Scientist: The target is a bacterial ChrR-like cupin domain-containing protein.

Target sequence: MQRVLILKELFDIAAHQDELSWEPFHPGVDIYRLYKDSESGAAAALLRYKPGASVPMHVHTGFEHIFVLSGSQTDENGEHQTGTLVINSPDTHHSVMSQAGCIVLAIWEKPVLLCQES

Starting minibinder sequence: SEAMYRARLNKLVARDDELMALLREAEREGGRGSRREIRRLERAIRRVRRGIRRVVDKLVEITGKSAFI

Modelled complex:
Amino acid sequence: MQRVLILKELFDIAAHQDELSWEPFHPGVDIYRLYKDSESGAAAALLRYKPGASVPMHVHTGFEHIFVLSGSQTDENGEHQTGTLVINSPDTHHSVMSQAGCIVLAIWEKPVLLCQES
Amino acid sequence: SEAMYRARLNKLVARDDELMALLREAEREGGRGSRREIRRLERAIRRVRRGIRRVVDKLVEITGKSAFI
């Protein structure tokens, strides 16, 4: 299907976010999927948190990379501002919220599993 | 059953949180904290995380689901 995907001006994503086809992902959180490999479960996406939105506790089955592109995002390790890269190792867990809203680039080596039924 | 494994997962996650909090405290204390205490906590965390891996593998097997993301 796709060979090369190019996302320009990611450092200015907040100004261009309306150009993307966001889909609902979780209450208060939208997703713009970049890729998903059905065989391995590897995936990448942009996630957009509305102010006050959260993602419940989940376990990482592979590495998760979260790069904060705009706003900030809070987990058990603190508040992460724009320009922060958070790397979550396999078998770790966290929940995430964003008081003011944020846009992040998320890259998953493998799927994540919610601790509670959705 | 799925409900049983989810309950076990939640207990393991809570234990991991508790152990990580203790580890962070021991690391802040440095030389007054024991290197022995840090290694003990690290071993305990590894055991808990192996348990998490097993339960997650079972949940994926039982549900046949892709993960949330």

All structures and binding effects here are computed predictions, not measurements.

Does the binder substitution Phe68Tyr favour or disfavour binding to the target?

Colleague: It is predicted to favour binding, and this variant becomes the template for further substitutions. In the binder's C-terminal loop, Phe68 lies against the target's Phe25, His26, Val55, Val112 and Leu114. Tyrosine moves to a patch formed by Lys36, Gly41, Ala43, Trp108 and Pro111, and hydrogen-bonds to the Gly41 backbone. The binder's Ile69 meanwhile trades packing on Trp108 for His26 and Val55. The added hydroxyl plausibly anchors this new arrangement.

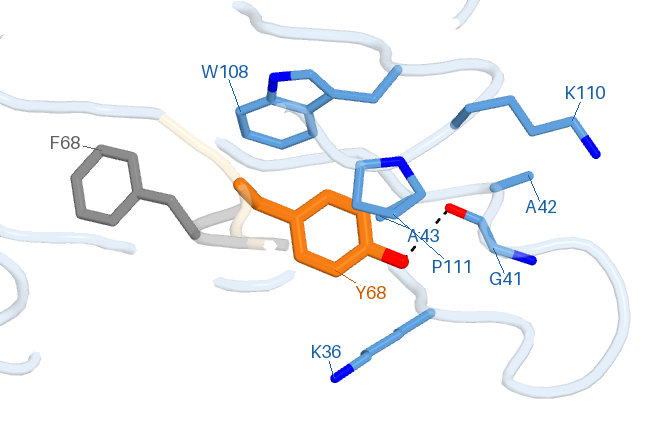
Phe68Tyr, with the old side chain gray, the new one orange, and target residues including Gly41, Trp108 and Pro111 blue. Throughout, dashed lines are the polar contacts of just the one model drawn; the text counts only contacts that most of the models share.

Scientist: Would you expect Tyr68Phe with Ile69Gln to help the binder engage the target?

Colleague: No, the pair should hinder engagement. Phe68 returns to the target's Phe25 patch, while Gln69 leaves Ile69's site to lie against Ala43, Trp108 and Pro111 and hydrogen-bond to Gly41. Glutamine apparently cannot stand in for the tyrosine ring, although reverting position 68 could explain the loss by itself.

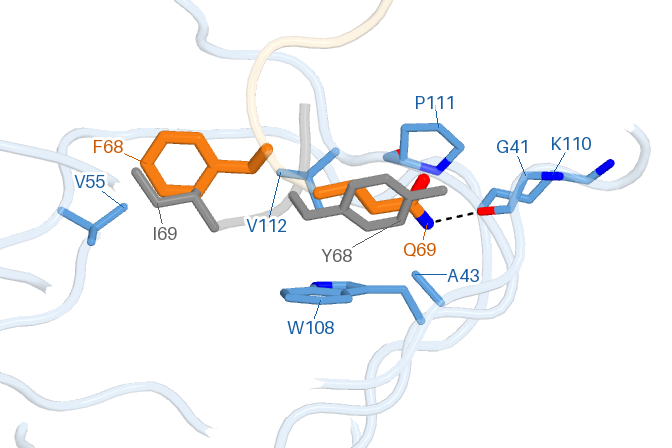
Tyr68Phe and Ile69Gln near target Gly41, Trp108 and Val112, with the old binder overlaid on the new pose.

Scientist: Would Glu2Arg with Val56Phe loosen the binder's hold?

Colleague: Yes, the predicted hold is far looser, and no reliable pose emerges. In the template, Glu2 of helix 1 sits near the target's Glu117, and Val56 of helix 2 rests on its Val59 and Leu113. Arginine would seem to suit that charge, whereas phenylalanine may be too bulky, but this trial cannot separate their effects.

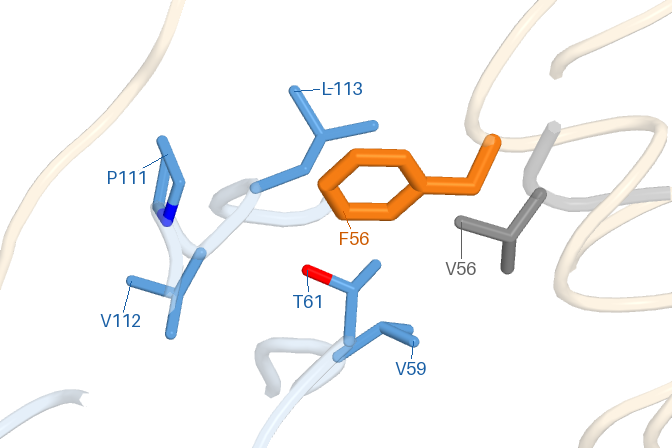
Val56Phe beside target Val59, Thr61 and Leu113.

Scientist: Does Ala67Glu favour or disfavour binding?

Colleague: It does neither in the prediction, so the template keeps alanine. Both residues make a backbone-to-backbone hydrogen bond from the binder's loop to the target's Val112, an interaction that needs no side-chain atoms. Glutamate also reaches the target's Leu114, without evident benefit.

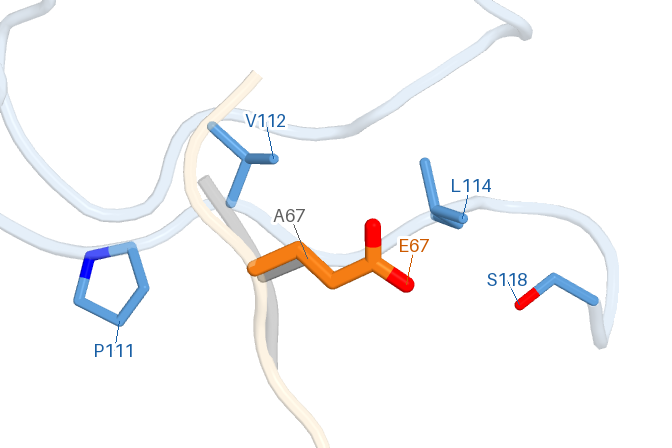
Ala67Glu with target Val112, Leu114 and Ser118.

Scientist: Should Tyr68Val help the binder engage?

Colleague: No, it is expected to hinder engagement severely. The variant cannot be placed with confidence, so its contacts are unknown. A short, branched valine presumably cannot cover the target's Trp108 and Pro111 as the ring does, and it has no hydroxyl to offer Gly41.

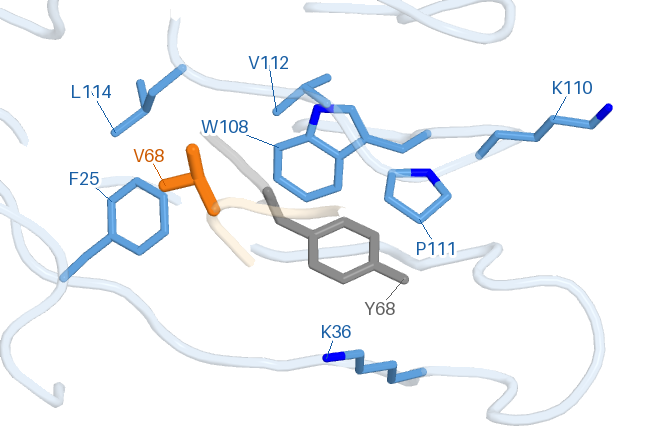
Tyr68Val near target Lys36, Trp108 and Pro111.

Scientist: Would you expect Arg6Phe plus Ile69Asn to loosen the hold?

Colleague: Yes, the modelled hold loosens, and the pose becomes uncertain. The template's Arg6, in helix 1, hydrogen-bonds to the target backbone at Leu114 and Cys115, which a phenylalanine side chain cannot do. Ile69 fits against the target's His26, Val55, His58 and Val112, where polar asparagine may pack poorly. Either substitution could be responsible.

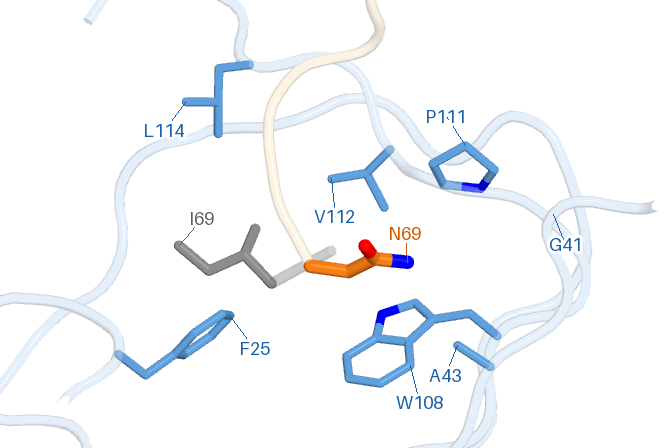
Ile69Asn near target Phe25, Trp108 and Val112, with the variant overlaid on the earlier design's pose.

Scientist: Is Asp17Lys favourable or unfavourable for binding?

Colleague: It is predicted to be highly unfavourable. Asp17, in helix 1, hydrogen-bonds to the target's His93. Lysine reverses the charge, lengthens the side chain and cannot accept a hydrogen bond as a carboxylate does. That probably disrupts the pairing, though there is no dependable pose to confirm it.

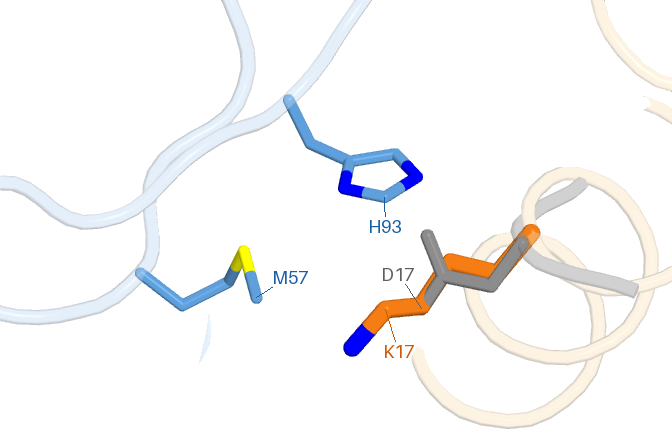
Asp17Lys beside target Met57 and His93.

Scientist: Would Ser66Leu help the binder engage the target?

Colleague: Yes, it should help, and Leu66 enters the template. Serine at this loop position touches only the target's Pro111. Leucine keeps that contact and extends to Leu113. Both are nonpolar, so exchanging a small hydroxyl-bearing side chain for a larger aliphatic one probably shields more hydrophobic surface from water.

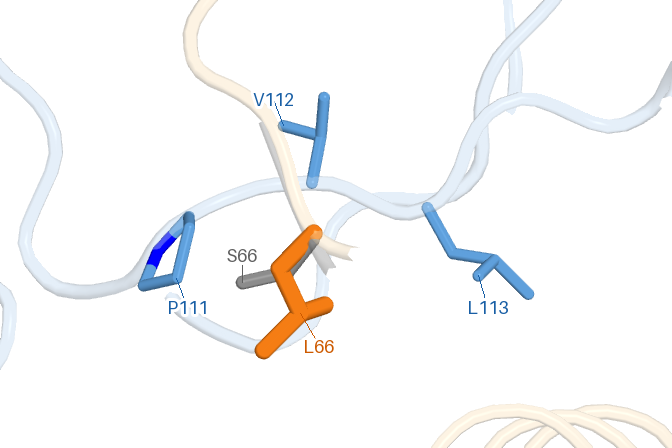
Ser66Leu with target Pro111, Val112 and Leu113.

Scientist: Does Glu2His loosen the binder's hold?

Colleague: Yes, the computed hold loosens, so Glu2 stays. Glutamate sits close to the target's like-charged Glu117, and histidine replaces that apparent repulsion with a hydrogen bond. This looks like a local improvement, so the contacts do not explain the result.

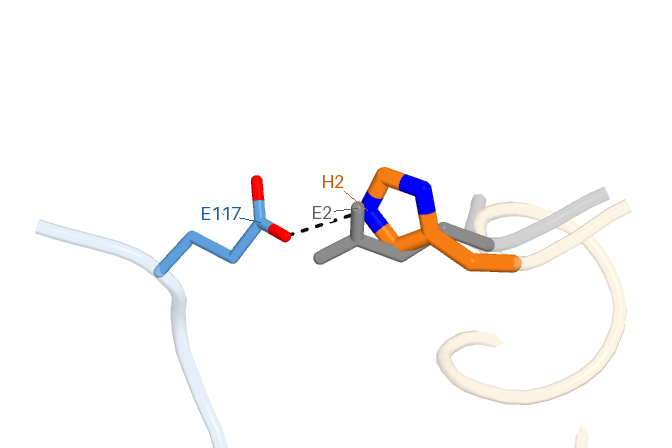
Glu2His beside target Glu117.

Scientist: Do Leu66Met and Tyr68Arg together favour or disfavour binding?

Colleague: They strongly disfavour predicted binding and leave no trustworthy pose. Methionine remains nonpolar but is more flexible than the leucine lying on the target's Pro111 and Leu113. Arginine puts a flexible, charged chain in place of the ring that meets Trp108. Losing tyrosine is a plausible cause, but neither substitution is examined alone.

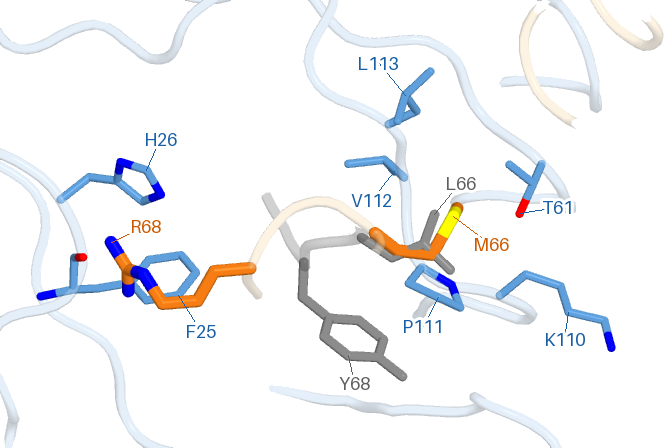
Leu66Met and Tyr68Arg near target Phe25, Pro111 and Leu113, with the variant overlaid on the earlier design's pose.

Scientist: Would you expect Leu59Ile to help engagement?

Colleague: Yes, it should help, and the template now carries Ile59. This helix 2 position rests against the target's Leu113 before and after. Isoleucine is the same size as leucine but branches closer to the backbone, which might give a neater fit. The unchanged contact does not settle the reason.

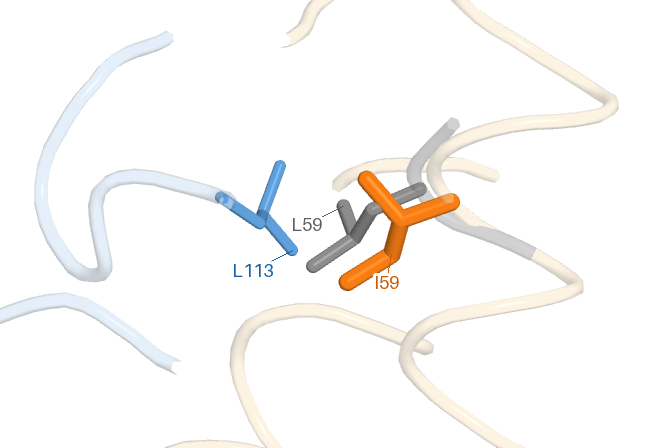
Leu59Ile next to target Leu113.

Scientist: Would Tyr68Ile loosen the hold on the target?

Colleague: Yes, it is predicted to loosen it. Isoleucine gives up the tyrosine's patch and its hydrogen bond to the target's Gly41, and only grazes Phe25 and Val112. The binder's neighbouring Ile69 also loses its packing against the target's His26, Val55 and His58, which suggests that Tyr68 helps position the whole end of the loop.

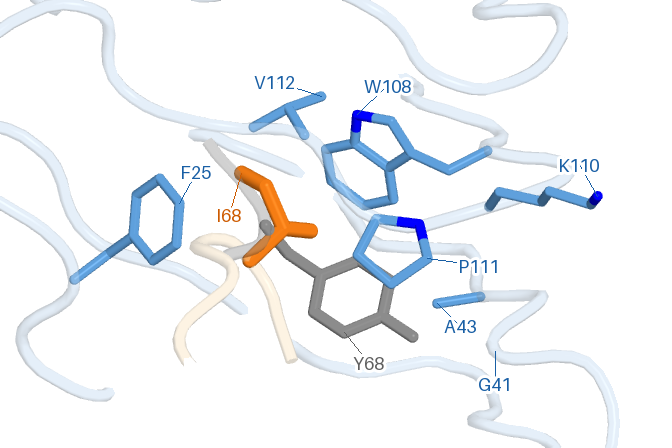
Tyr68Ile among target Phe25, Gly41, Trp108 and Val112.

Scientist: Does Ile69Arg work for or against binding?

Colleague: Strongly against, according to the prediction. The terminal isoleucine nestles against the target's His26, Val55, His58 and Leu114. Arginine still meets His58, hydrogen-bonds to the target's Tyr49 and Gln73, and forms a salt bridge with its Glu64, but loses Val55 and Leu114. The new polar interactions may not repay the lost packing and the cost of stripping water from a charged group.

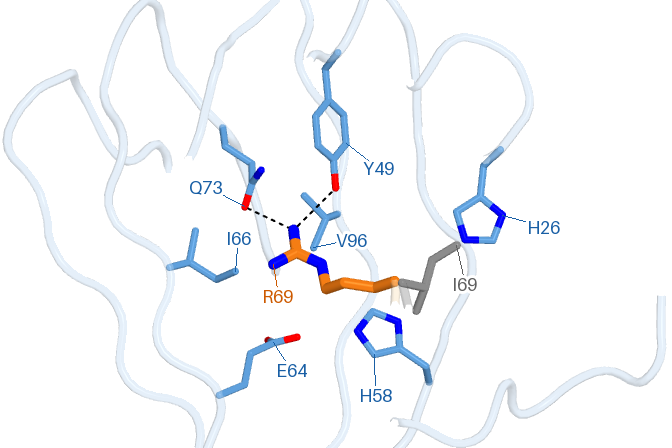
Ile69Arg with target Tyr49, His58, Glu64 and Gln73.

Scientist: Would Ile59Trp help the binder engage?

Colleague: No, it should hinder engagement greatly. Tryptophan retains the target's Leu113 and adds Cys115, but the binder's Leu66 loses Leu113, and its Arg6 shifts a hydrogen bond from the backbone of target Leu114 to that of Gln116. The large indole seems to disturb how this stretch of the target lies along the binder.

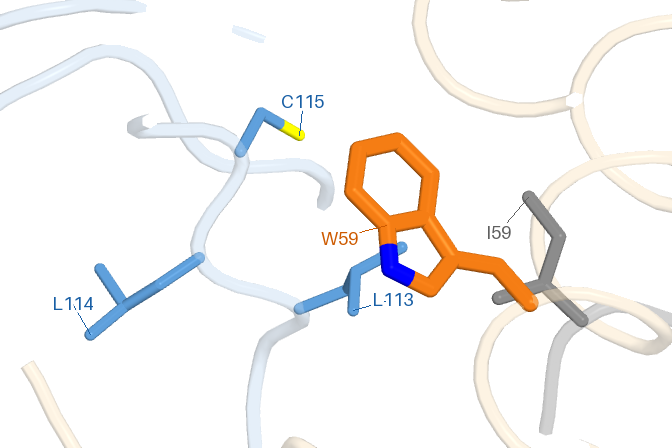
Ile59Trp beside target Leu113, Leu114 and Cys115.

Scientist: Would you expect Arg49Leu with Tyr68Leu to loosen the hold?

Colleague: Yes, the modelled hold is much weaker. In helix 2, Arg49 lies against the target's Asp91 and Thr92, whereas leucine keeps only Asp91 and removes a positive charge near that acid. Leu68 retains the target's Ala43 and Trp108 but loses Lys36, Pro111 and the bond to Gly41. The binder's Ile69 also slips off target His26. Both substitutions may contribute.

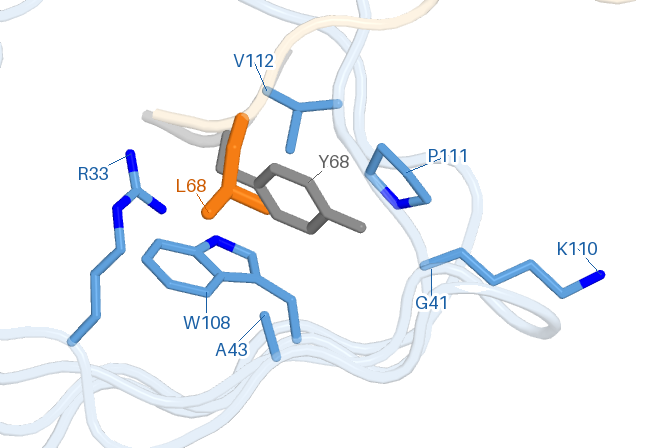
Tyr68Leu near target Gly41, Ala43 and Trp108.

Scientist: Does Val56Leu favour or disfavour binding?

Colleague: It disfavours predicted binding by a wide margin. Valine sits against the target's Val59 and Leu113, while leucine keeps Leu113 but exchanges Val59 for the more polar Thr61. The longer side chain appears to overshoot a site that suits a compact residue.

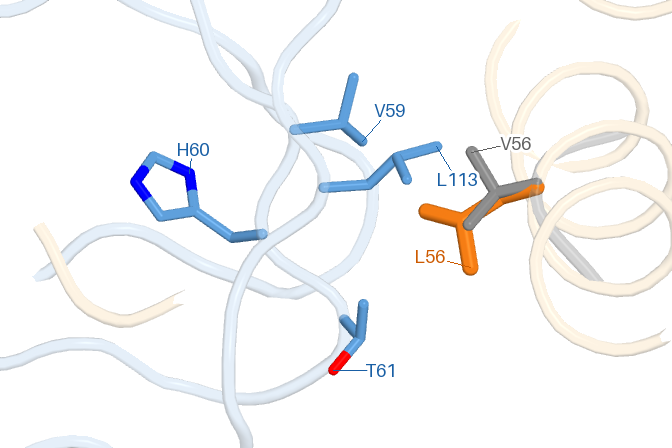
Val56Leu with target Val59, Thr61 and Leu113.

Scientist: Should Leu66Phe help the binder engage the target?

Colleague: No, it is expected to hinder engagement. Leucine spans the target's Pro111 and Leu113, but phenylalanine touches only Pro111. A flat, rigid ring may follow this surface less well than a branched aliphatic chain, so being hydrophobic does not seem sufficient.

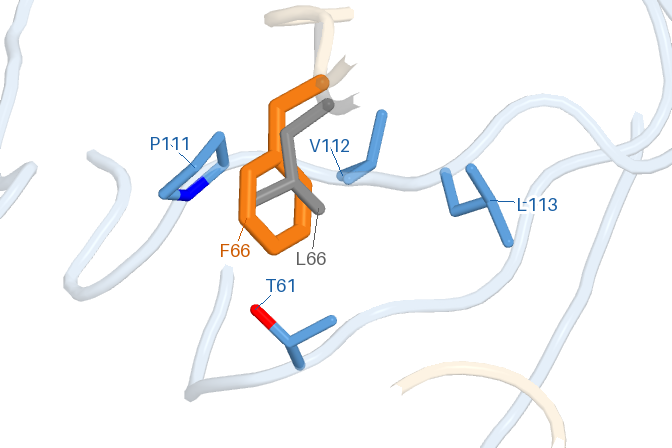
Leu66Phe near target Pro111 and Leu113.

Scientist: Would Val56Ile loosen the binder's hold?

Colleague: Yes, the predicted hold loosens, though less than with leucine, and the template keeps Val56. Isoleucine preserves valine's branching and its contacts with the target's Val59 and Leu113, so those alone do not explain the drop. Taken with the leucine result, it suggests little room for even one extra carbon.

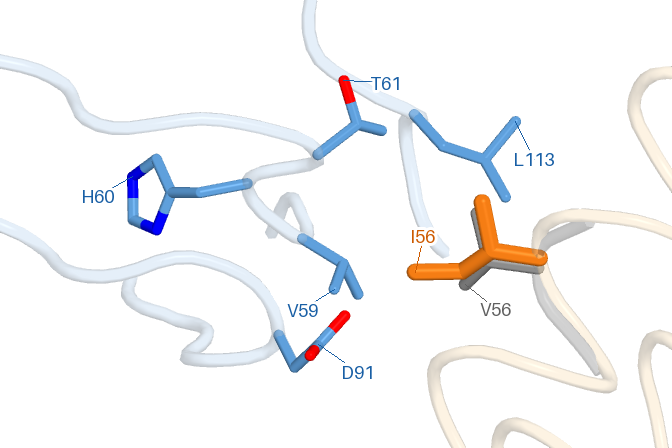
Val56Ile beside target Val59, Thr61 and Leu113.

Scientist: Do Val13Met and Lys65Glu favour or disfavour binding?

Colleague: Together they are predicted to favour it, and both join the template. In helix 1, Met13 keeps valine's contact with the target's His93 and stretches to Cys115. In the loop, Lys65 only brushes the target's Leu113, whereas Glu65 hydrogen-bonds to Ser118. The binder's Ala67 gains target Leu114, while its Leu66 loses Leu113. Methionine's reach and glutamate's hydrogen bond could each help, but neither can be credited separately.

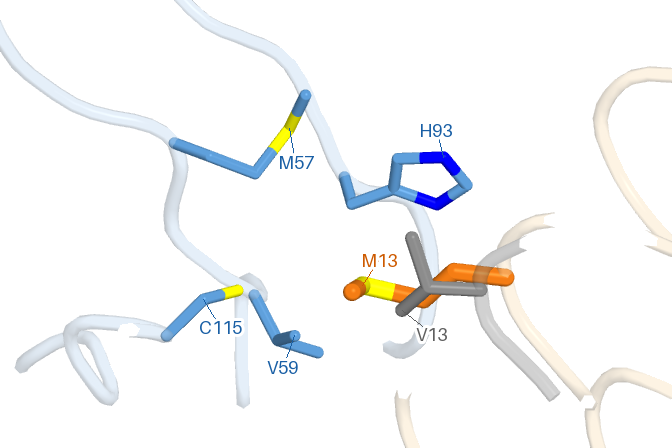
Val13Met with target Met57, His93 and Cys115.

Scientist: Which design ranks best overall?

Colleague: The one combining Val13Met, Leu59Ile, Lys65Glu, Ser66Leu and Phe68Tyr. Its predicted binding is far better than the starting design's, and its interface is modelled with confidence.

Its sequence is: SEAMYRARLNKLMARDDELMALLREAEREGGRGSRREIRRLERAIRRVRRGIRRVVDKIVEITGELAYI

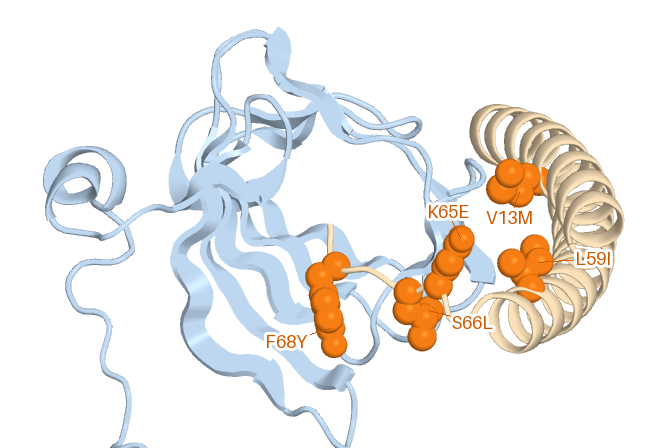
The whole final complex, with the target pale blue, the binder pale orange and side chains that differ from the start as orange spheres.

Scientist: What does this target want from a binder?

Colleague: The predictions favour a closely fitted C-terminal loop. Tyrosine at binder position 68 supplies a ring for the target's Trp108 and Pro111 and a hydrogen bond to Gly41, while isoleucine at 69 covers the patch around His26, Val55 and His58. Leucine suits position 66 against target Pro111, and position 67 seems to contribute mainly through its backbone.

On helix 2, they favour compact, branched side chains against the target's Leu113, with valine at 56 and isoleucine at 59. On helix 1, they favour Asp17 facing the target's His93, and Met13 is supported in combination with the loop's Glu65. The binder's Arg6 bonds to the target backbone, Arg24 to Asn77 and Arg53 to Asp91, though no trial isolates their worth.

The predictions argue against replacing Tyr68, enlarging Val56, placing bulky aromatics at 59 or 66, or putting lysine at 17 or arginine at 69. They also caution against choosing a residue just for a new hydrogen bond or salt bridge, since His2 and Arg69 both gain polar contacts and still weaken predicted binding.